Client: The target is coatomer subunit zeta from Aphanomyces: MLHSAVVTTDKANVLLARYFLPLTTESKRIFEQALFKAVTWSALASVTDDAADAHLVVCDGQFVVYRKFGDLVWFLAGSGEYDELICHDTLTTLLSVSAVHMEKKYTEASFLANHSKILVSLDEMVFQGHLDNNDVQSILQMTKLKAYPPKA

The starting minibinder is: SPRRVAELTVEEDAQDGTLRISLRPDPDAPPIPIPLGRVPPAAWSALPLALARRAIEALGVDEVRLIVRRRERDGRVRTATLRRRRR

Computed backbone of the complex, before any changes:
């Protein structure tokens, strides 16, 4: 299943942590601590195109695919049928959708300004740990329908 | 010294049921086919990770660059290039 999507700064400060199935706060903390310890932060290079290599680590029996995109580090974790290829493809879709929300401004500030749209898109992609929607245009369309402007 | 890198290529074809694996012990080496016995398709999803771990252990490299290519039953080709580092 897909377990989580996490977005951090390059100093492991968590900006978003979506767990697709319920975990205790303690379990989330333990996983994040183990994950960030497993990351080779000095090897991360900021990438300006979509063809860059991702990184793979195994943490708590999970495949975790991650890459630095702009100022931020994006993580997707899965297990079982969600192997490293599917996790990589899912992360690529998330980055493509998020790039549209952020208007290709890959900064912490732009991420925080669009945090709710990115969460809505994640919840369109993944339902109860299963990938329901991996089509960038469909995800964006559904996110617009769910994220009505609250004011004019 | 420079980081030692091996390259592992895993090609999965769901249309004809074939699995092909090759290893480059370093980036400049020619690819070496890895002979596998019969591997049931249900076990294919675990292979790239397990083989990358074995390559790190056997070769003592710092990193495996894992290239996974999968042809789906509908003919779509998916490719990922992933870096698995030794800790």
């Amino acid at each position: 299943m897909l377990h989580s999507a996490v977005v951090t700064t390059d100093k492991a400060n968590v900006l978003l942590a979506r767990y697709f199935l319920p975990l205790t706060t303690e379990s989330k903390r333990i996983f994040e601590q183990a994950l960030f310890k497993a990351v080779t932060w000095s090897a991360l290079a900021s990438v300006t195109d979509d063809a860059a290599d991702a990184h793979l680590v195994v943490c708590d029996g999970q495949f975790v695919v991650y890459r630095k995109f702009g100022d931020l580090v994006w993580f997707l974790a899965g297990s079982g049928e969600y192997d490293e290829l599917i996790c990589h493809d899912t992360l690529t879709t998330l980055l493509s959708v998020s790039a549209v929300h952020m208007e290709k401004k890959y900064t912490e500030a732009s991420f925080l300004a669009n945090h709710s749209k990115i969460l809505v898109s994640l919840d369109e992609m993944v339902f109860q740990g299963h990938l329901d929607n991996n089509d960038v245009q469909s995800i964006l369309q559904m996110t617009k329908l769910k994220a009505y402007p609250p004011k004019a | 010294s420079p980081r030692r890198v091996a390259e592992l290529t895993v090609e999965e074809d769901a249309q004809d049921g074939t699995l092909r694996i090759s290893l480059r012990p370093d980036p400049d080496a020619p690819p070496i086919p890895i002979p596998l016995g019969r591997v049931p398709p249900a076990a294919w999803s675990a292979l790239p990770l397990a083989l990358a771990r074995r390559a790190i252990e056997a070769l003592g490299v710092d990193e495996v660059r894992l290239i996974v290519r999968r042809r789906e039953r509908d003919g779509r080709v998916r490719t990922a290039t992933l870096r698995r580092r030794r800790r």

Consultant: The structures and outcomes here are predicted, not measured, and real binding may differ.

Client: Does mutating the binder's Arg85 to Glu make it bind less well?

Consultant: No, it is predicted to bind better, and Glu is kept. On strand 4, Arg touches only target Thr40. Glu also reaches target Ala43 and His55, and its hydrogen bond to the histidine may explain the gain.

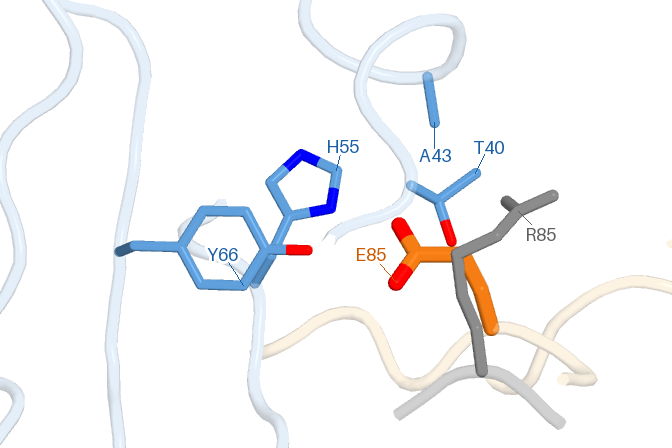
Arg85 to Glu, with the old side chain gray, the new one orange, and target Thr40, Ala43 and His55 blue. Dashes in these pictures mark polar contacts in a single prediction; the text counts only contacts that most of the models share.

Client: Which way does affinity move with Glu85 to Pro?

Consultant: Sharply downward in the prediction, so Glu stays. No reliable bound arrangement emerges. Proline cannot replace the hydrogen bond to target His55, and its ring may distort the strand.

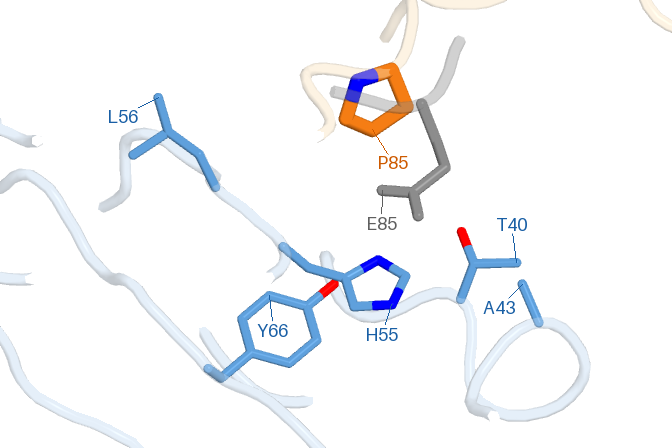
Glu85 to Pro, near target Thr40, Ala43 and His55.

Client: Is Arg78 to Leu predicted to tighten binding?

Consultant: No, it appears far weaker than the best design so far. Arg78, on strand 4, lies against target Leu85 and Ile86 and forms a salt bridge with Asp89. Leucine gives no convincing complex, plausibly because that charge pair is gone.

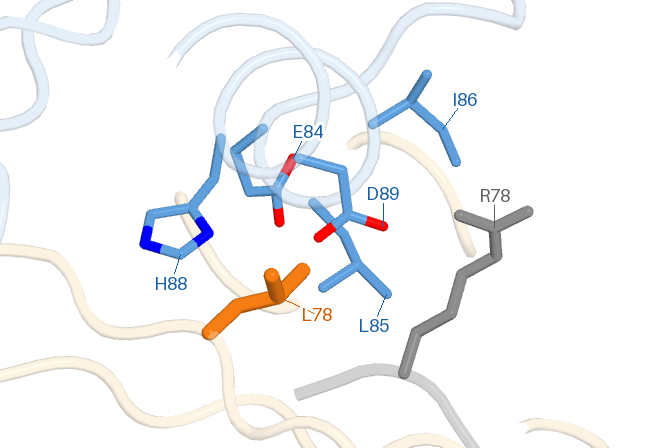
Arg78 to Leu, overlaid on the earlier pose beside target Leu85, Ile86 and Asp89.

Client: What does Ala46 to Gly do to the strength of the complex?

Consultant: It strengthens the modelled complex and carries forward. This loop alanine has no lasting contact, whereas glycine's backbone hydrogen-bonds to target Glu84. Binder Ser45, Leu49 and Arg84 gain hydrogen bonds too, so glycine's flexibility may help the binder settle.

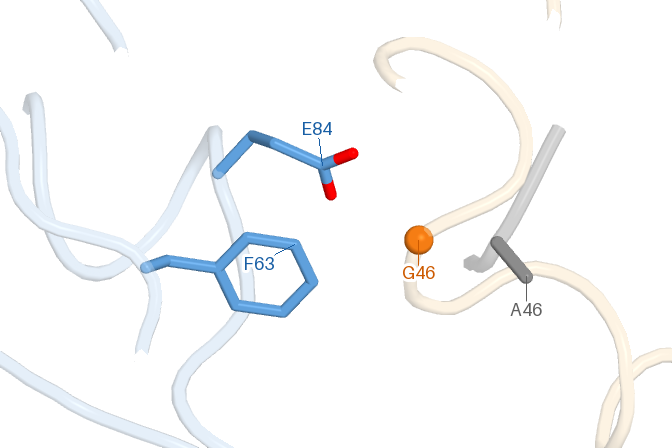
Ala46 to Gly, near target Phe63 and Glu84.

Client: Does the Ile21 to Ala variant bind less well?

Consultant: No, predicted binding improves, and Ala is kept. Neither residue at this strand 2 position steadily touches the target, so contacts don't explain the gain.

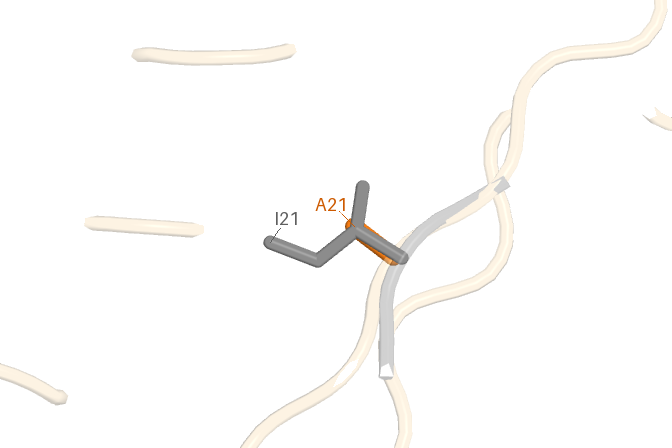
Ile21 to Ala, with no target residue close enough to draw.

Client: Where does Leu82 to Phe take the affinity?

Consultant: Computed affinity stays about level, so Leu remains. Both fit from strand 4 against target Ala54, Leu56, Val65, Glu84 and His88, suggesting room for a larger hydrophobe. Elsewhere, added packing comes with lost hydrogen bonds from binder Ser45 and Gly46.

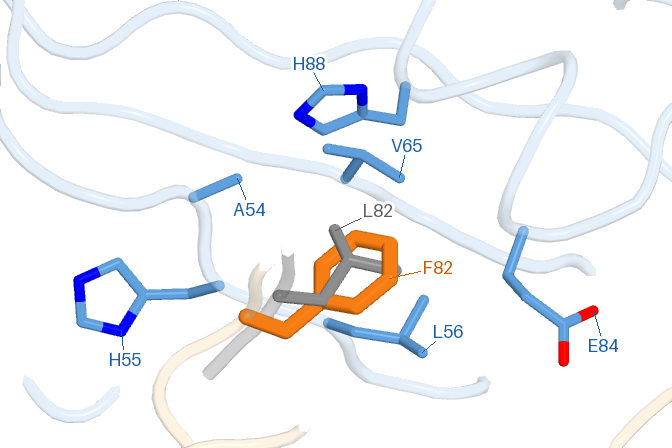
Leu82 to Phe, among target Ala54, Leu56, Val65 and His88.

Client: Are Glu85 to Thr and Arg87 to Met together predicted to strengthen binding?

Consultant: No, it appears much weaker. Thr only grazes target His55, losing that hydrogen bond. At the binder's tail, Met loses arginine's hydrogen bonds to target Thr40 and the Lys37 backbone. This round cannot separate the two effects.

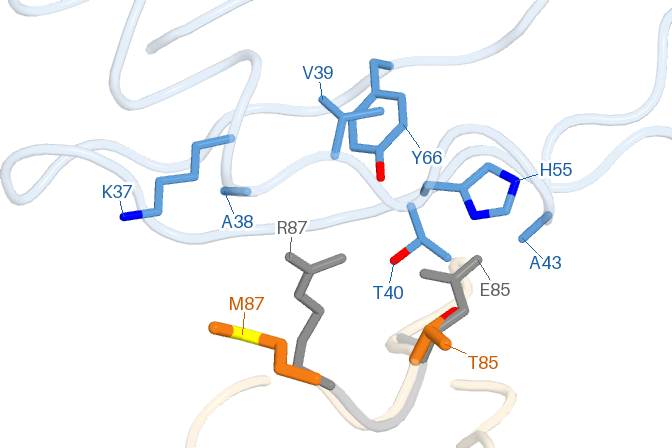
Glu85 to Thr and Arg87 to Met, near target Lys37, Thr40 and His55.

Client: How does Arg65 to Asn affect the complex?

Consultant: It is predicted to weaken it. Arg65, on strand 3, forms a salt bridge with target Asp53. The shorter, neutral Asn holds no steady contact, which probably accounts for the drop.

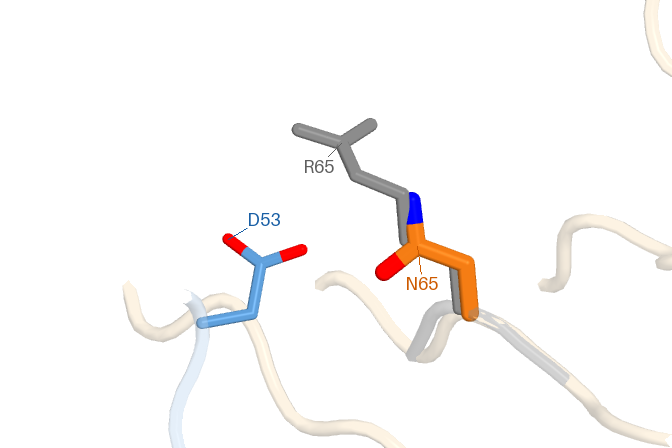
Arg65 to Asn, beside target Asp53.

Client: Does a variant with Leu49 to Lys and Leu82 to Ile bind less well?

Consultant: Yes, far less well in the prediction. On helix 1, Lys keeps contact with target Val58 and Phe63 but stops packing against Leu56 and Glu84. Ile loses target Ala54 and Val65 while gaining His55. A charge on a hydrophobic patch, the altered branching, or both could be responsible.

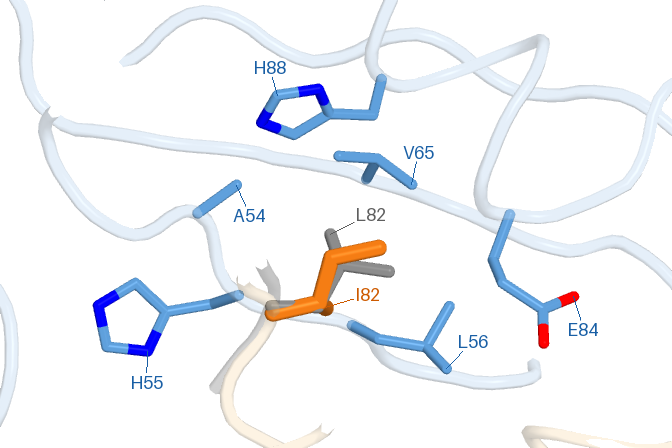
Leu82 to Ile, among target Ala54, His55, Leu56 and Val65.

Client: Which direction does affinity take with Arg70 to Leu?

Consultant: It is expected to fall steeply. From strand 3, Arg70 pairs with target Asp83 and rests against target Leu85. Leucine yields no dependable placement, suggesting that hydrophobic bulk cannot replace the salt bridge.

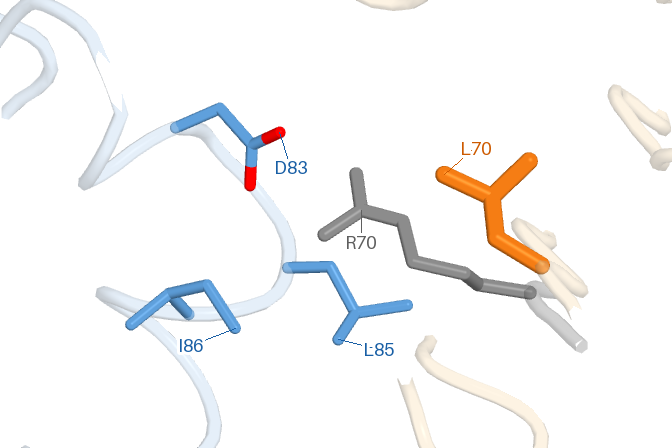
Arg70 to Leu, overlaid on the earlier pose beside target Asp83 and Leu85.

Client: Is the Ala80 to Asn variant predicted to bind more strongly?

Consultant: No, it appears to bind far more weakly. Ala80, on strand 4, tucks against target Leu85 and His88. With Asn the binder's placement is uncertain; a larger, polar group probably fits poorly there.

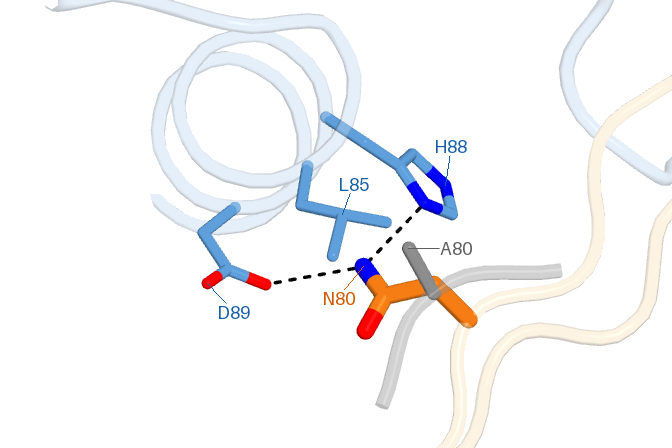
Ala80 to Asn, near target Leu85, His88 and Asp89.

Client: What does Gly46 to Pro do to binding strength?

Consultant: It lowers the predicted strength. Backbone hydrogen bonds from binder positions 46 and 49 to target Glu84 disappear, as does binder Ser45's bond to target Gly80. Proline likely restricts the loop shape that glycine allows.

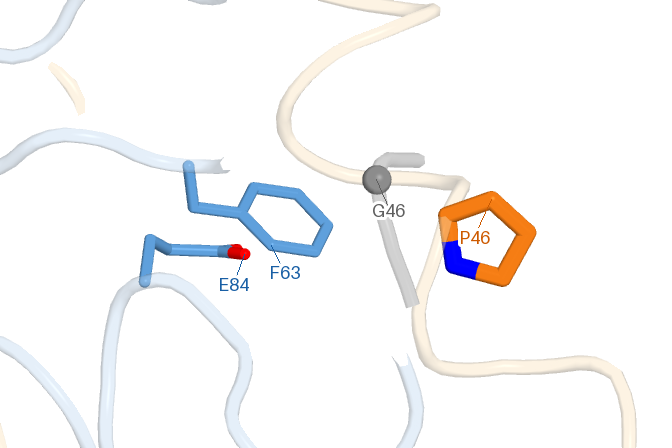
Gly46 to Pro, near target Phe63 and Glu84.

Client: Does Arg87 to Gln make the design bind less well?

Consultant: No, it is expected to bind better, and Gln carries forward. Gln merely brushes target Ala38 and Val57, giving up arginine's hydrogen bonds, while binder Glu85 regains contact with target Thr40. These contacts don't clearly explain the improvement.

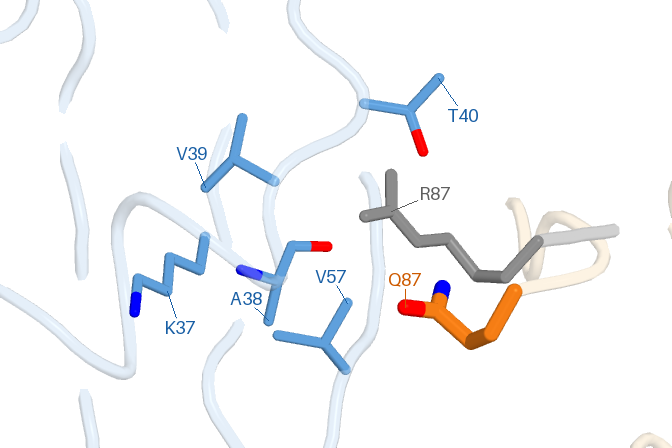
Arg87 to Gln, near target Ala38, Thr40 and Val57.

Client: Which way does Arg83 to Phe move affinity?

Consultant: Far downward, by prediction. Both residues lie against target Asp53 and His55 and pair strand 4 with the backbone of target Ala54 and Leu56. However, binder Gly46 and Leu49 lose their hydrogen bonds to target Glu84, so the harm may be indirect.

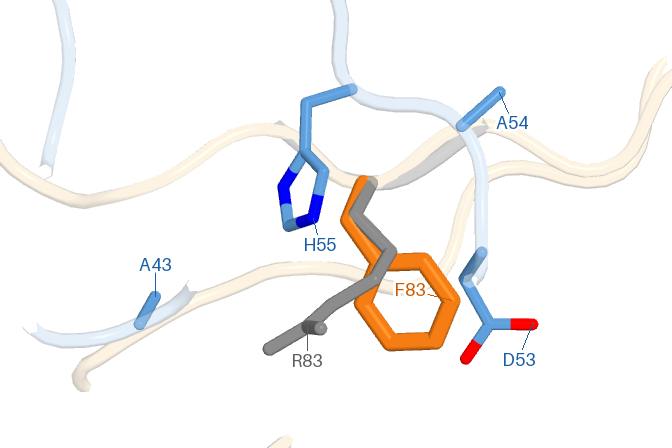
Arg83 to Phe, beside target Asp53, Ala54 and His55.

Client: Is Thr81 to Ile predicted to improve binding?

Consultant: No, binding appears weaker. Either side chain on strand 4 touches target Asp53, so the contacts offer no clear cause. Polar threonine may simply suit an acidic neighbor better.

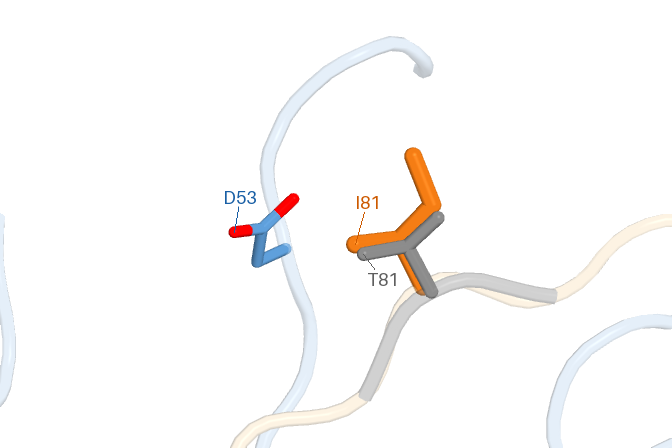
Thr81 to Ile, beside target Asp53.

Client: What does Leu82 to Tyr do to the complex?

Consultant: It greatly weakens the modelled complex. Tyr keeps most of leucine's contacts and hydrogen-bonds to the target's Glu84 backbone, but binder Ser45 loses target Gly80 and binder Leu49 loses target Val58. Since Phe is tolerated, accommodating the hydroxyl may be the problem.

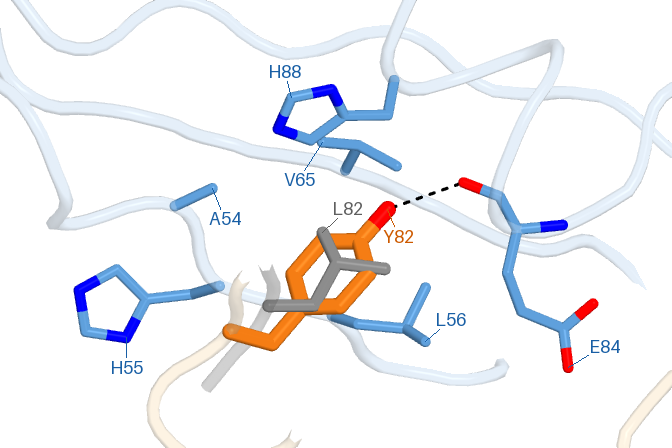
Leu82 to Tyr, among target Leu56, Val65, Glu84 and His88.

Client: With Leu47 to Tyr and Arg84 to Val, does the design bind less well?

Consultant: No, it is predicted to bind better, and both are kept. Position 47, on helix 1, only skims target Glu84 either way. On strand 4, Val sits against target Leu56, which Arg hardly reaches. Valine suits strands and hydrophobic neighbors, but neither mutation can be credited alone.

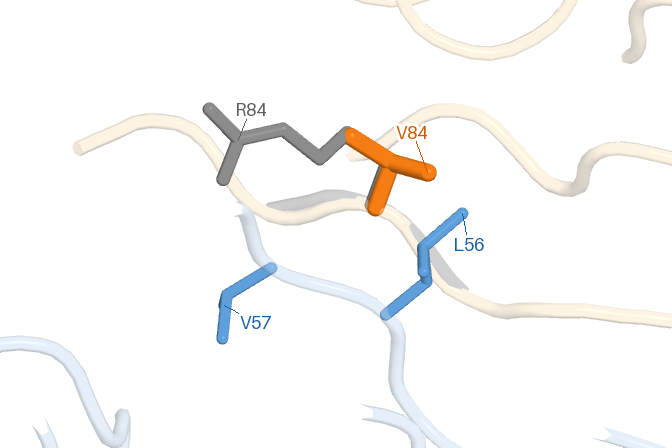
Arg84 to Val, beside target Leu56 and Val57.

Client: Which design comes out best overall?

Consultant: The one combining Ile21 to Ala, Ala46 to Gly, Leu47 to Tyr, Arg84 to Val, Arg85 to Glu and Arg87 to Gln. It has a confidently modelled interface and is predicted to bind far better than the start.

Its sequence is: SPRRVAELTVEEDAQDGTLRASLRPDPDAPPIPIPLGRVPPAAWSGYPLALARRAIEALGVDEVRLIVRRRERDGRVRTATLRVERQ

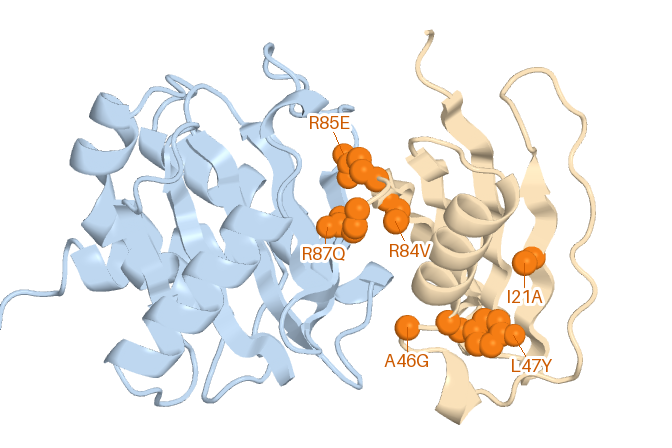
The final complex, with the target pale blue, the binder pale orange and side chains that differ from the start as orange spheres.

Client: What does this target want from a binder?

Consultant: The predictions favor a strand paired with the backbone of target Ala54 and Leu56, supported by binder arginines at 65, 70 and 78 facing target Asp53, Asp83 and Asp89. Along that binder strand, they prefer small Ala80, polar Thr81, Leu or Phe at 82, Arg83, and Glu85 to bond with target His55. Nearby, they favor flexible Gly46 and probably hydrophobic Leu49 and Val84 on the binder, though those two change only in paired mutations. They disfavor removing the salt bridges, proline at 46 or 85, added polar groups at 80 or 82, and the hydrophobic swaps to Ile at 81 or Phe at 83.